Mutations in a nanobody modelled against a DUF5615 domain-containing protein

The starting design was a 112-residue nanobody (VHH) that sat against a largely helical face of its target, a DUF5615 domain-containing protein from candidate division MSBL1. All structures and binding effects described here were inferred by computation, and none was observed in an experiment.

Target sequence: MGKVKILADENVRREVVAILKNLEVNIEHVSEAGRRGLSDKKQLEYANKKGRAVLTHDADFTQISEKTENKGVIYVTKPVSAKREAKEVLDVVDSYEPKEIENLIIFVPQS

Starting nanobody sequence: EVQLVESGGGLVQAGGSLRLSCVASGISLKGRILAWYRQPPGNERDWVATIGDLYPTYADSVKGRFTVSRDNAKNTLYLQMNSLEPEDTATYYCWDFQSDIWGQGTLVTVSS

Predicted complex (target, then binder):
């Protein structure tokens, strides 16, 4: 139907979210949703309710996502610049339909 | 050649205001994602604000005090800084996302 929508968890830099919003990615940060400090499970539940894939730097999300139906997880495996992170996330949004990313973990950066 | 040139920095007392400019040449700023960063003495470069065509976004430490804006006709990015604090002392840089080009910076010193 539409493009992948994203919930950025609290460890995602606000500048990355700012860049992605200006690239017209539908992205919400957990702090904007009043969801700061929730457990990973609760954040995933919120993301599912809102139809959002989760953008995270936290490997624990990948373990939880393997046990629970979800709208996709984009896992940032190593520190990269805000520009690089934003470009990698944009590439995922442009490369996958929402149904294609469901229940997947997409690892970024891809190289 | 693409260049970004910041200006407007200087010495100001706490509580004061400054307006920084970033003039671009070799590119048109229209449609670009632009940002301000700052590097306090002896510290890492910190994000300050980002603006695309429509929506400015700010770091928490400056929200409500700083305003980013752009004038596409003058090919210029602005940062209005109000209610300045000594912790705002830094070299301020503008940045263009698409080209990944930085200006040389302009120094802002806020005295107590």
């Amino acid at each position: 139907m539409g493009k992948v929508k994203i919930l950025a968890d609290e460890n995602v830099r606000r500048e990355v979210v700012a860049i992605l919003k200006n690239l017209e990615v539908n992205i919400e940060h957990v702090s904007e949703a009043g969801r700061r400090g929730l457990s990973d499970k609760k954040q995933l539940e919120y993301a599912n309710k809102k139809g959002r894939a989760v953008l995270t730097h936290d490997a624990d999300f990948t373990q939880i996502s393997e046990k629970t139906e979800n709208k996709g997880v984009i896992y940032v495996t190593k520190p990269v610049s805000a520009k690089r992170e934003a470009k990698e996330v944009l590439d995922v949004v442009d490369s996958y339909e929402p149904k294609e990313i469901e229940n997947l973990i997409i690892f970024v950066p891809q190289s | 050649e693409v260049q970004l040139v910041e200006s407007g920095g200087g010495l100001v007392q706490a509580g004061g205001s400054l307006r920084l400019s970033c003039v671009a040449s070799g590119i048109s700023l229209k449609g670009r994602i632009l940002a301000w960063y700052r590097q306090p003495p002896g510290n890492e470069r910190d994000w300050v604000a980002t603006i695309g065509d429509l929506y400015p976004t700010y770091a928490d430490s400056v929200k409500g005090r700083f305003t980013v804006s752009r004038d596409n006709a003058k090919n210029t990015l602005y940062l209005q800084m109000n209610s300045l604090e000594p912790e705002d002392t830094a070299t301020y840089y503008c940045w263009d996302f698409q080209s990944d080009i930085w200006g040389q910076g302009t120094l802002v010193t806020v005295s107590s």

Residues are numbered sequentially along each chain, not by an antibody convention. The nanobody's Ile33, in CDR1, lay against target Asn22 and Leu23. In CDR2, Thr50 and Thr57 rested on target Ala18, and Gly52 made a backbone hydrogen bond with target Asn22. In CDR3, Trp95 and Phe97 covered target Ile19 and Lys83, Phe97 also reached target Leu23 and Lys87, and Asp100 formed a salt bridge with target Lys83.

The framework took part as well. Its Trp47 lay over target Arg14, Glu15 and Ala18, and its Tyr37 was hydrogen-bonded to target Glu15. Its Asp60 paired with target Arg14, with the like-charged framework residue Lys63 nearby. Each mutant was made from, and compared with, the best design up to that point, called the reference.

Mutant 1. Valine in place of Ile51 was expected to give a weaker binder than the starting design, which remained the reference. Both side chains at this CDR2 position only grazed target Asn22, so the contacts did not explain the loss. Valine is one carbon shorter and may have supported the loop less well from within the nanobody.

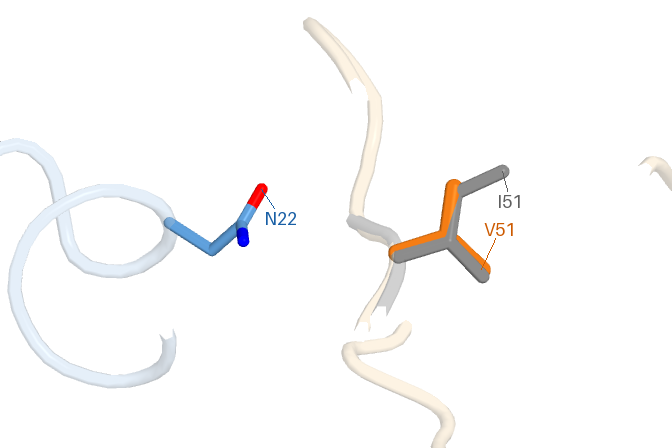
Valine in place of Ile51 near target Asn22, with the old side chain in gray, the new one in orange and the target in blue. Here and below, any dashes link polar atoms that lie close in one sampled model; the discussion ignores those that don't recur across predictions.

Mutant 2. With lysine in place of Thr57, the nanobody was expected to be a much weaker binder, and the mutation was dropped. The CDR2 threonine had rested on target Ala18, whereas the mutant could not be placed on the target with confidence. A long, positively charged side chain was probably a poor match for a site flanked by target Arg14 and Lys21.

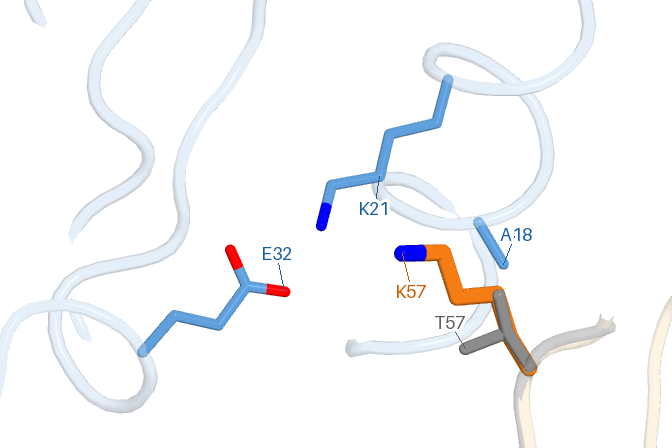
Lysine in place of Thr57, overlaid on the reference pose, with target Ala18, Lys21 and Glu32.

Mutant 3. Phenylalanine in place of Ile33 was also predicted to make a much weaker binder and was not kept. The isoleucine had fitted against target Asn22 and Leu23, but no reliable binding arrangement emerged with the aromatic ring. Both residues are hydrophobic, which suggested that the ring's bulk or flat shape was at fault.

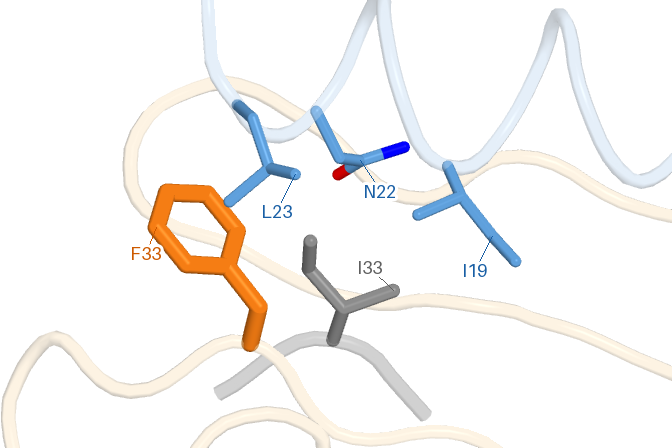
Phenylalanine in place of Ile33, with target Ile19, Asn22 and Leu23.

Mutant 4. Threonine in place of Ser99 left the expected binding about the same, and serine was retained. Each residue at this CDR3 position had only a glancing contact with target Lys83. Threonine keeps the hydroxyl and adds a methyl group, for which there appeared to be room but no use.

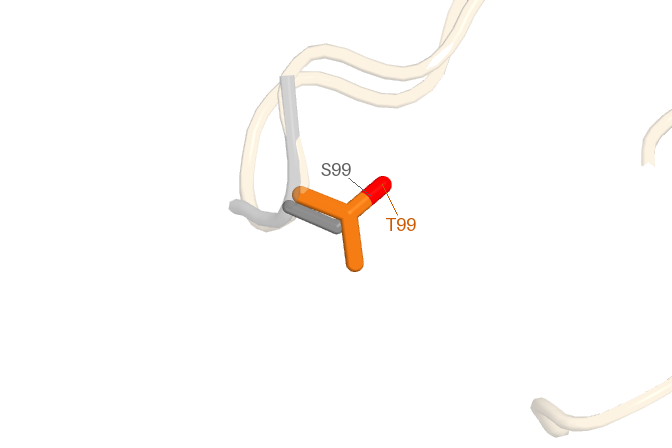
Threonine in place of Ser99, with no target residue close enough to be drawn.

Mutant 5. The mutant with asparagine in place of Ile33 was expected to be a far weaker binder, so the reference was unchanged. The isoleucine's packing on target Asn22 and Leu23 gave way to an uncertain placement of the nanobody. Asparagine is of broadly similar size, but its polar amide would gain little from lying against a leucine. The position seemed to need nonpolar character as well as a suitable shape.

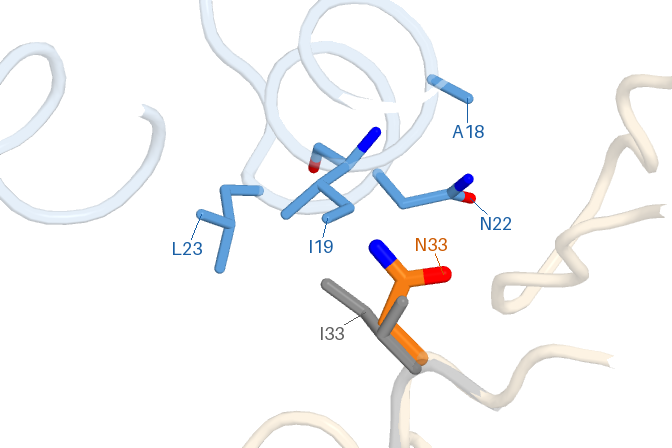
Asparagine in place of Ile33, superimposed on the reference pose, with target Ala18, Ile19, Asn22 and Leu23.

Mutant 6. Valine in place of Ser99 produced what was expected to be a weaker binder and was set aside. The serine's marginal contact with target Lys83 disappeared, and valine made no lasting contact of its own. Because the similarly shaped threonine had been tolerated, the missing hydroxyl was a likelier cause than branching, perhaps through an effect on the loop or its hydration.

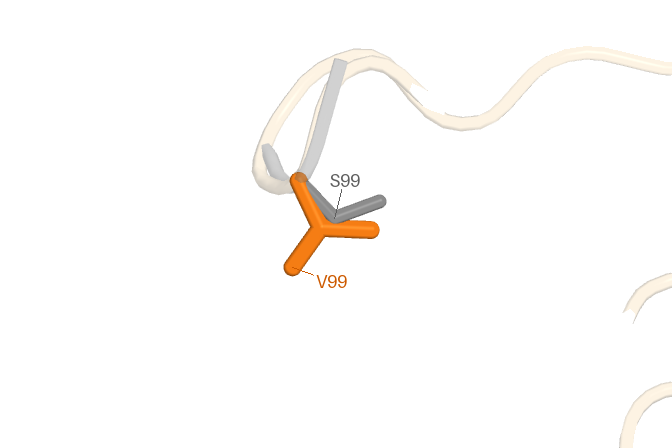
Valine in place of Ser99, with no target residue within drawing range.

Mutant 7. With glycine in place of Phe97, a much weaker binder was predicted, and phenylalanine stayed. This CDR3 residue had packed against target Ile19, Leu23, Lys83 and Lys87 and made a backbone hydrogen bond with Lys83. The mutant had no dependable docking position. Removing the ring presumably uncovered a patch formed by the aliphatic residues and the hydrocarbon stems of the lysines, and glycine may also have loosened the loop.

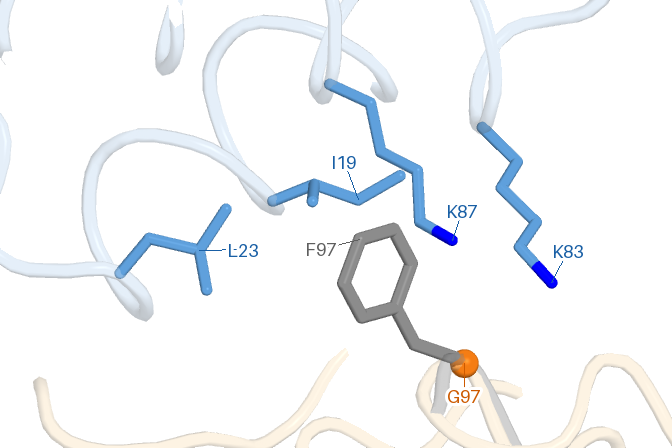
Glycine in place of Phe97, laid over the reference pose, with target Ile19, Leu23, Lys83 and Lys87.

Mutant 8. Glutamate in place of Gln98 was expected to give a stronger binder, and this mutant became the reference. The CDR3 glutamine had only brushed target Lys83, whereas the glutamate engaged it through a backbone hydrogen bond. The mutation adds negative charge with almost no change in size, which plausibly suited a region bearing target Lys83 and Lys87. No salt bridge from the new side chain was seen, so any attraction was probably at longer range.

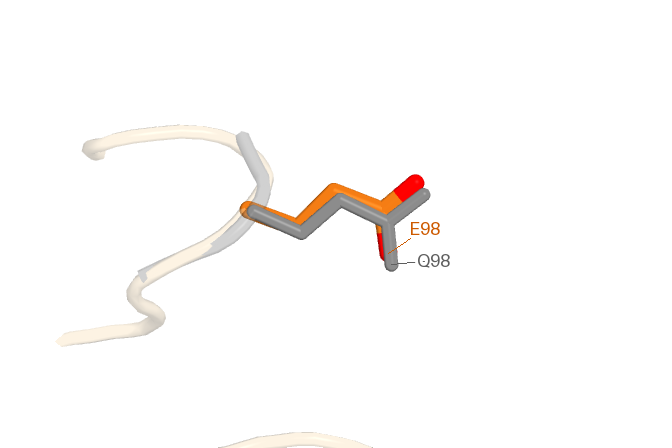
Glutamate in place of Gln98, with no target residue near enough to appear.

Mutant 9. Aspartate in place of Leu54 made no appreciable difference to the predicted binding and was not adopted. Neither residue at this CDR2 position held a persistent contact with the target. That even a switch from a hydrophobic to a charged side chain was tolerated suggested that the position was mostly exposed to solvent in this reference.

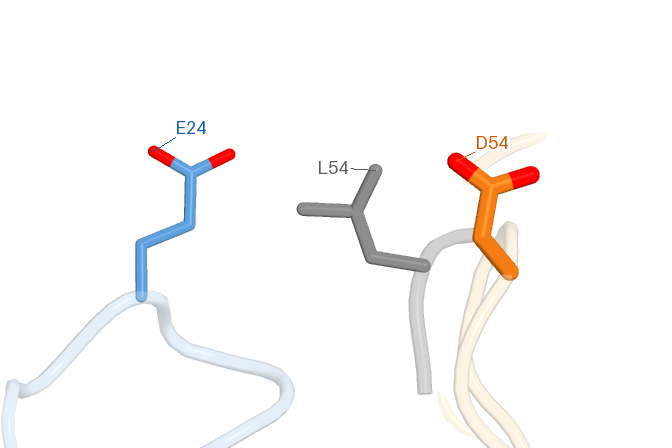
Aspartate in place of Leu54, with target Glu24.

Mutant 10. Asparagine in place of Phe97 was expected to yield a far weaker binder and was discarded. Where the ring had spanned target Ile19, Leu23, Lys83 and Lys87, the model no longer settled on a convincing complex. Asparagine lacks glycine's exceptional flexibility yet also fared badly, pointing to the loss of a large nonpolar surface as the shared cause.

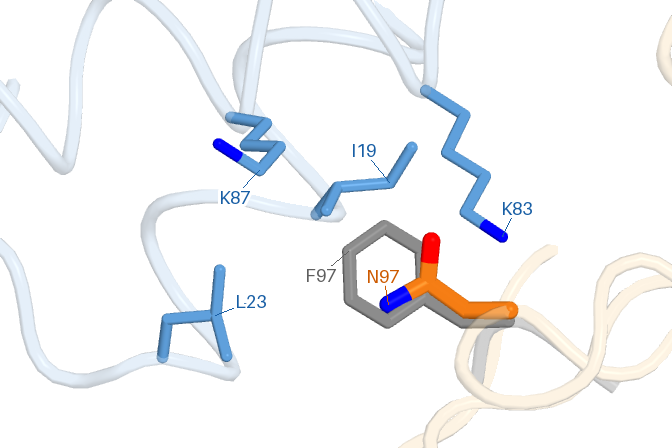
Asparagine in place of Phe97, with target Ile19, Leu23, Lys83 and Lys87.

Mutant 11. A nanobody with proline in place of Ile33 was predicted to be a much weaker binder, and isoleucine was kept. No trustworthy arrangement replaced the one in which the isoleucine met target Asn22 and Leu23. Proline is nonpolar, but it has less reach, restricts the backbone and removes an amide hydrogen, any of which could have disturbed the fit.

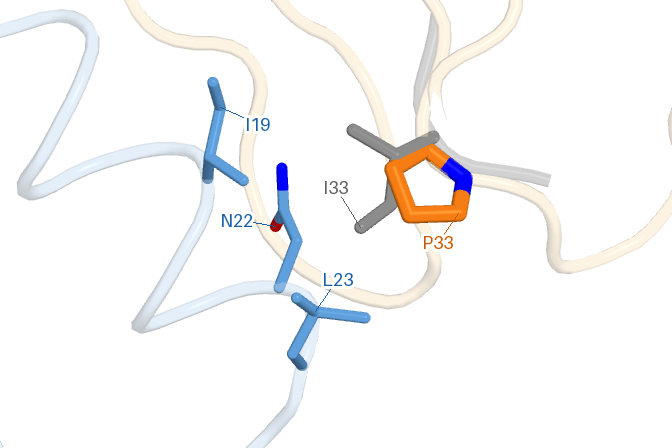
Proline in place of Ile33, with target Ile19, Asn22 and Leu23.

Mutant 12. Phenylalanine in place of Tyr55 was expected to bind about as well as the reference, which kept its tyrosine. That CDR2 residue had lain against target Lys21 and Asn22, with a backbone hydrogen bond to the latter. Phenylalanine preserved only the packing on Lys21. Neither the hydroxyl nor this residue's contact with Asn22 therefore seemed essential.

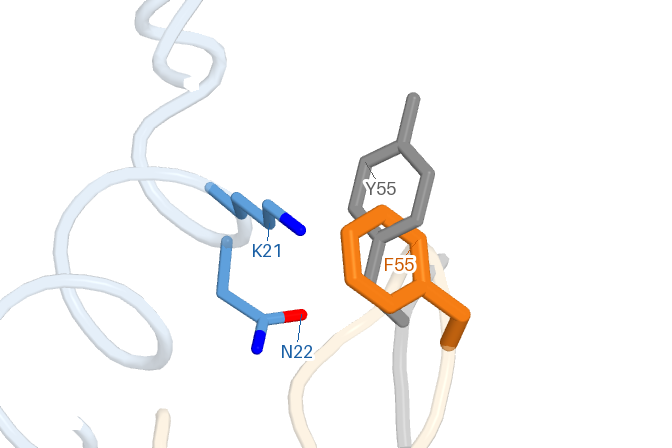
Phenylalanine in place of Tyr55, with target Lys21 and Asn22.

Mutant 13. Aspartate in place of Thr57 gave what was expected to be a stronger binder, and it joined Glu98 in a new reference. Like the threonine, the aspartate rested on target Ala18, but it also formed a salt bridge with target Arg14. This pairing apparently outweighed the nearness of the like-charged target Glu32. Together with the result for lysine, it suggested that a short, negative side chain suited this position.

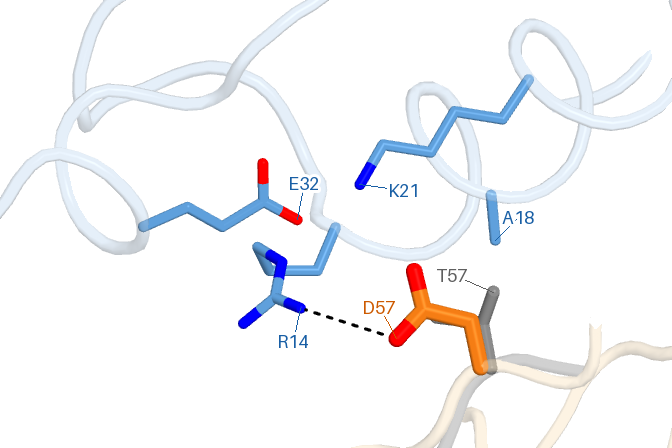
Aspartate in place of Thr57, with target Arg14, Ala18, Lys21 and Glu32.

Mutant 14. With histidine in place of Tyr55, the expected binding was essentially unchanged, and the mutation was not carried forward. In this reference the tyrosine made a backbone hydrogen bond with target Asn22. Histidine kept that bond and added packing on target Lys21, without evident benefit. The position appeared to accept aromatic rings of differing size and polarity.

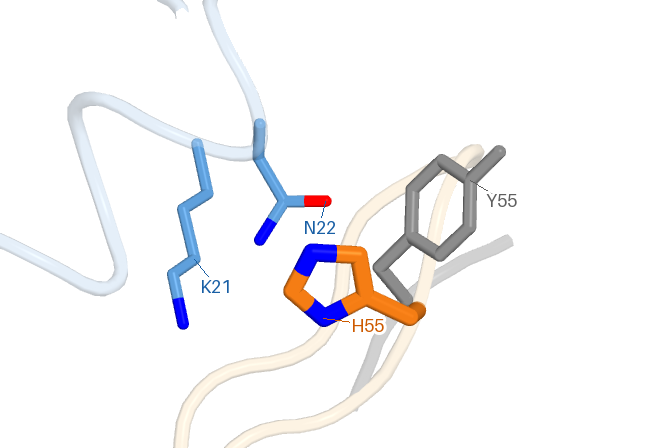
Histidine in place of Tyr55, with target Lys21 and Asn22.

Mutant 15. Valine in place of Ile51, now alongside Asp57 and Glu98, was again expected to make a weaker binder and was rejected. As before, either residue made only slight contact with target Asn22. The recurrence in a second background was consistent with a structural role for the isoleucine, although the contacts offered no direct explanation.

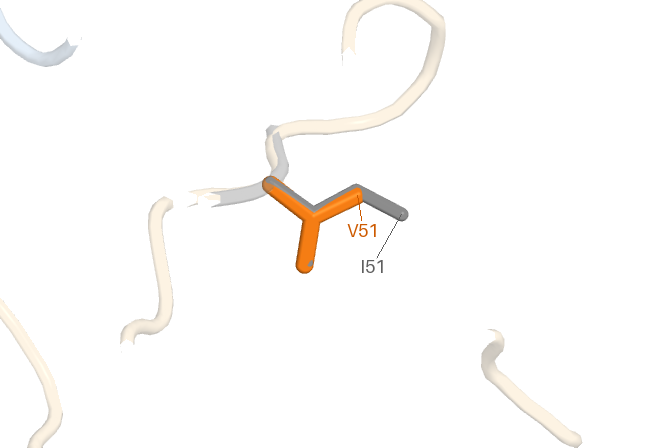
Valine in place of Ile51, with no target residue sufficiently close to be shown.

Mutant 16. Arginine in place of Ile33 was predicted to give a far weaker binder, leaving the reference as it was. The isoleucine had packed on target Asn22 and Leu23, and without it the nanobody's position became uncertain. A long, charged side chain would be hard to accommodate against this partly nonpolar stretch of helix. With the ring, the amide and proline also disfavored, the site seemed to call closely for isoleucine's shape and chemistry.

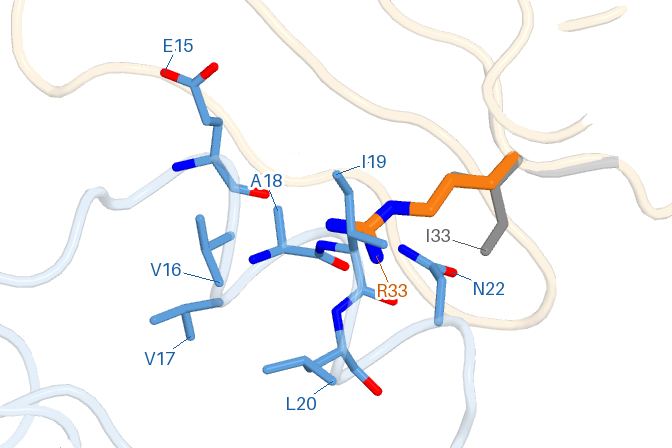
Arginine in place of Ile33, overlaid on the reference pose, with target residues including Glu15, Ala18, Ile19 and Asn22.

Mutant 17. With glutamate in place of Asp100, the nanobody was expected to be a weaker binder, and aspartate was retained. In this reference the CDR3 aspartate packed on target Lys83 without the salt bridge of the starting design. Glutamate kept the packing and restored the bridge, so the contacts did not account for the outcome. An exposed ion pair may gain too little to repay the cost of ordering a longer side chain.

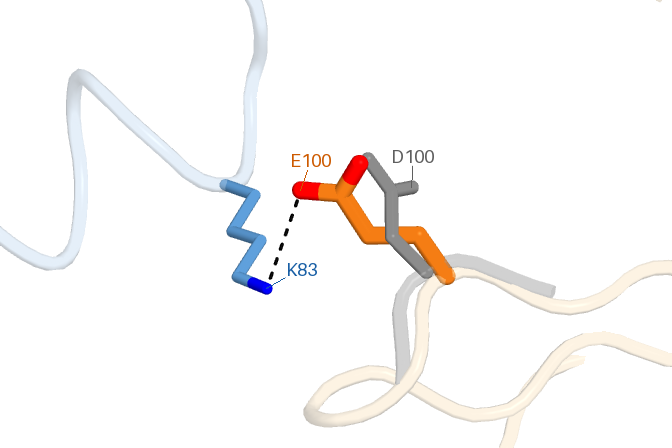
Glutamate in place of Asp100, with target Lys83.

Mutant 18. Isoleucine in place of Pro56 was expected to produce a stronger binder, and this mutant became the reference. Neither residue at this CDR2 position was in sustained contact with the target, but the interface shifted elsewhere. The nanobody's Leu54 gained packing and a backbone hydrogen bond with target Asn22, and its Ile33 now reached target Ile19. Its Gly52 lost the backbone bond to target Asn22, while its Trp47 and Asp57 no longer rested on target Ala18. Removing proline's backbone constraint may have let the loop settle more favorably along the helix.

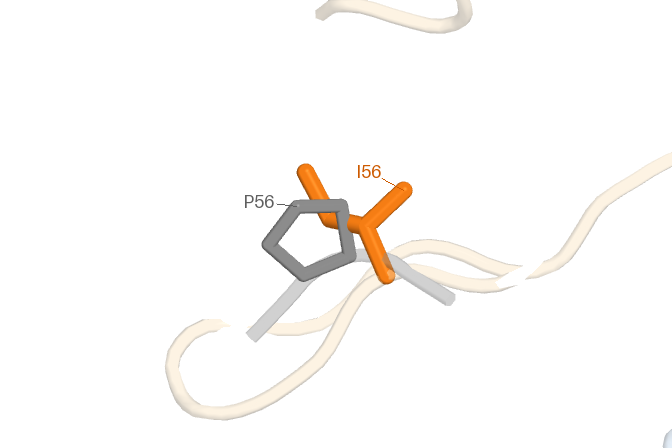
Isoleucine in place of Pro56, with no target residue close enough to be included.

Mutant 19. Isoleucine in place of Leu54 was expected to be neither a stronger nor a weaker binder, and leucine stayed. Both residues packed on target Asn22 and Glu24 and made a backbone hydrogen bond with Asn22. The position now belonged to the interface, but the different branching of these isomers seemed not to matter.

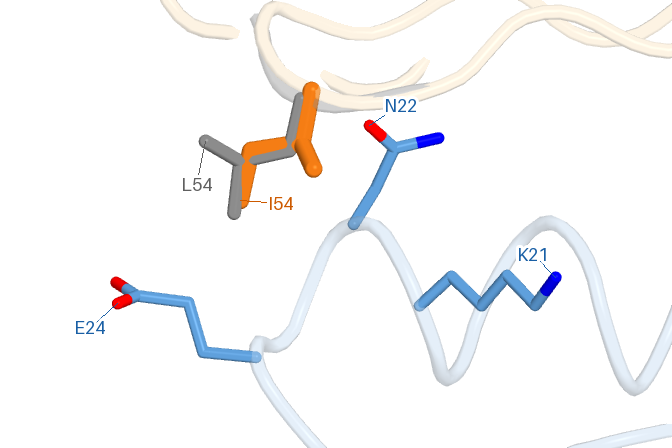
Isoleucine in place of Leu54, with target Lys21, Asn22 and Glu24.

The best design overall was mutant 18, carrying isoleucine in place of Pro56, aspartate in place of Thr57 and glutamate in place of Gln98. It was expected to be a much stronger binder than the starting design, and its interface was predicted with confidence. In this model its Tyr55 lay on target Ala18 and Lys21 and was hydrogen-bonded to target Asn22 and Glu32, while its Glu98 was not among the steady contacts.

Final nanobody sequence: EVQLVESGGGLVQAGGSLRLSCVASGISLKGRILAWYRQPPGNERDWVATIGDLYIDYADSVKGRFTVSRDNAKNTLYLQMNSLEPEDTATYYCWDFESDIWGQGTLVTVSS

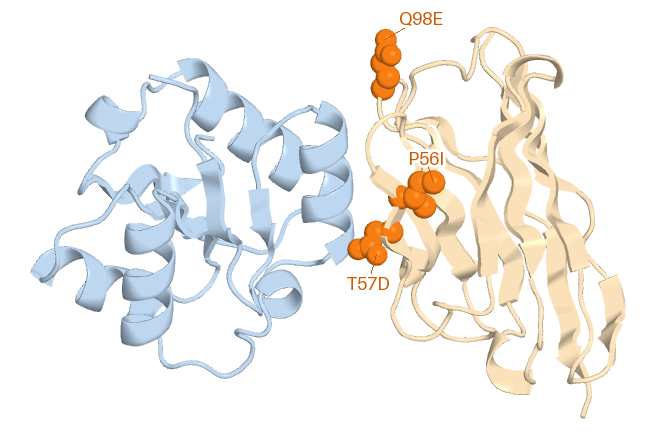
The whole final complex, with the target in pale blue, the nanobody in pale orange and the side chains that differ from the start as orange spheres.

For this target, the predictions favored a nonpolar center with negative charge at its edges. The center called for the nanobody's branched, aliphatic Ile33 against target Ile19, Asn22 and Leu23, and its large, aromatic Phe97 across target Ile19, Leu23, Lys83 and Lys87. Nanobody residues Tyr37, Trp47, Thr50, Asp60 and Trp95 also stayed in the interface but were never varied. At the edges, the preferred residues were aspartate at nanobody position 57, paired with target Arg14, and glutamate at 98, near target Lys83. In CDR2, isoleucine was favored over proline at 56, probably indirectly, while 54 and 55 tolerated the replacements tried.

The predictions argued against bulkier, polar or proline replacements at nanobody position 33, small residues at 97 and lysine at 57. They also disfavored shortening the nanobody's Ile51, removing the hydroxyl at its position 99 and lengthening its Asp100, even though the last of these supplied a salt bridge.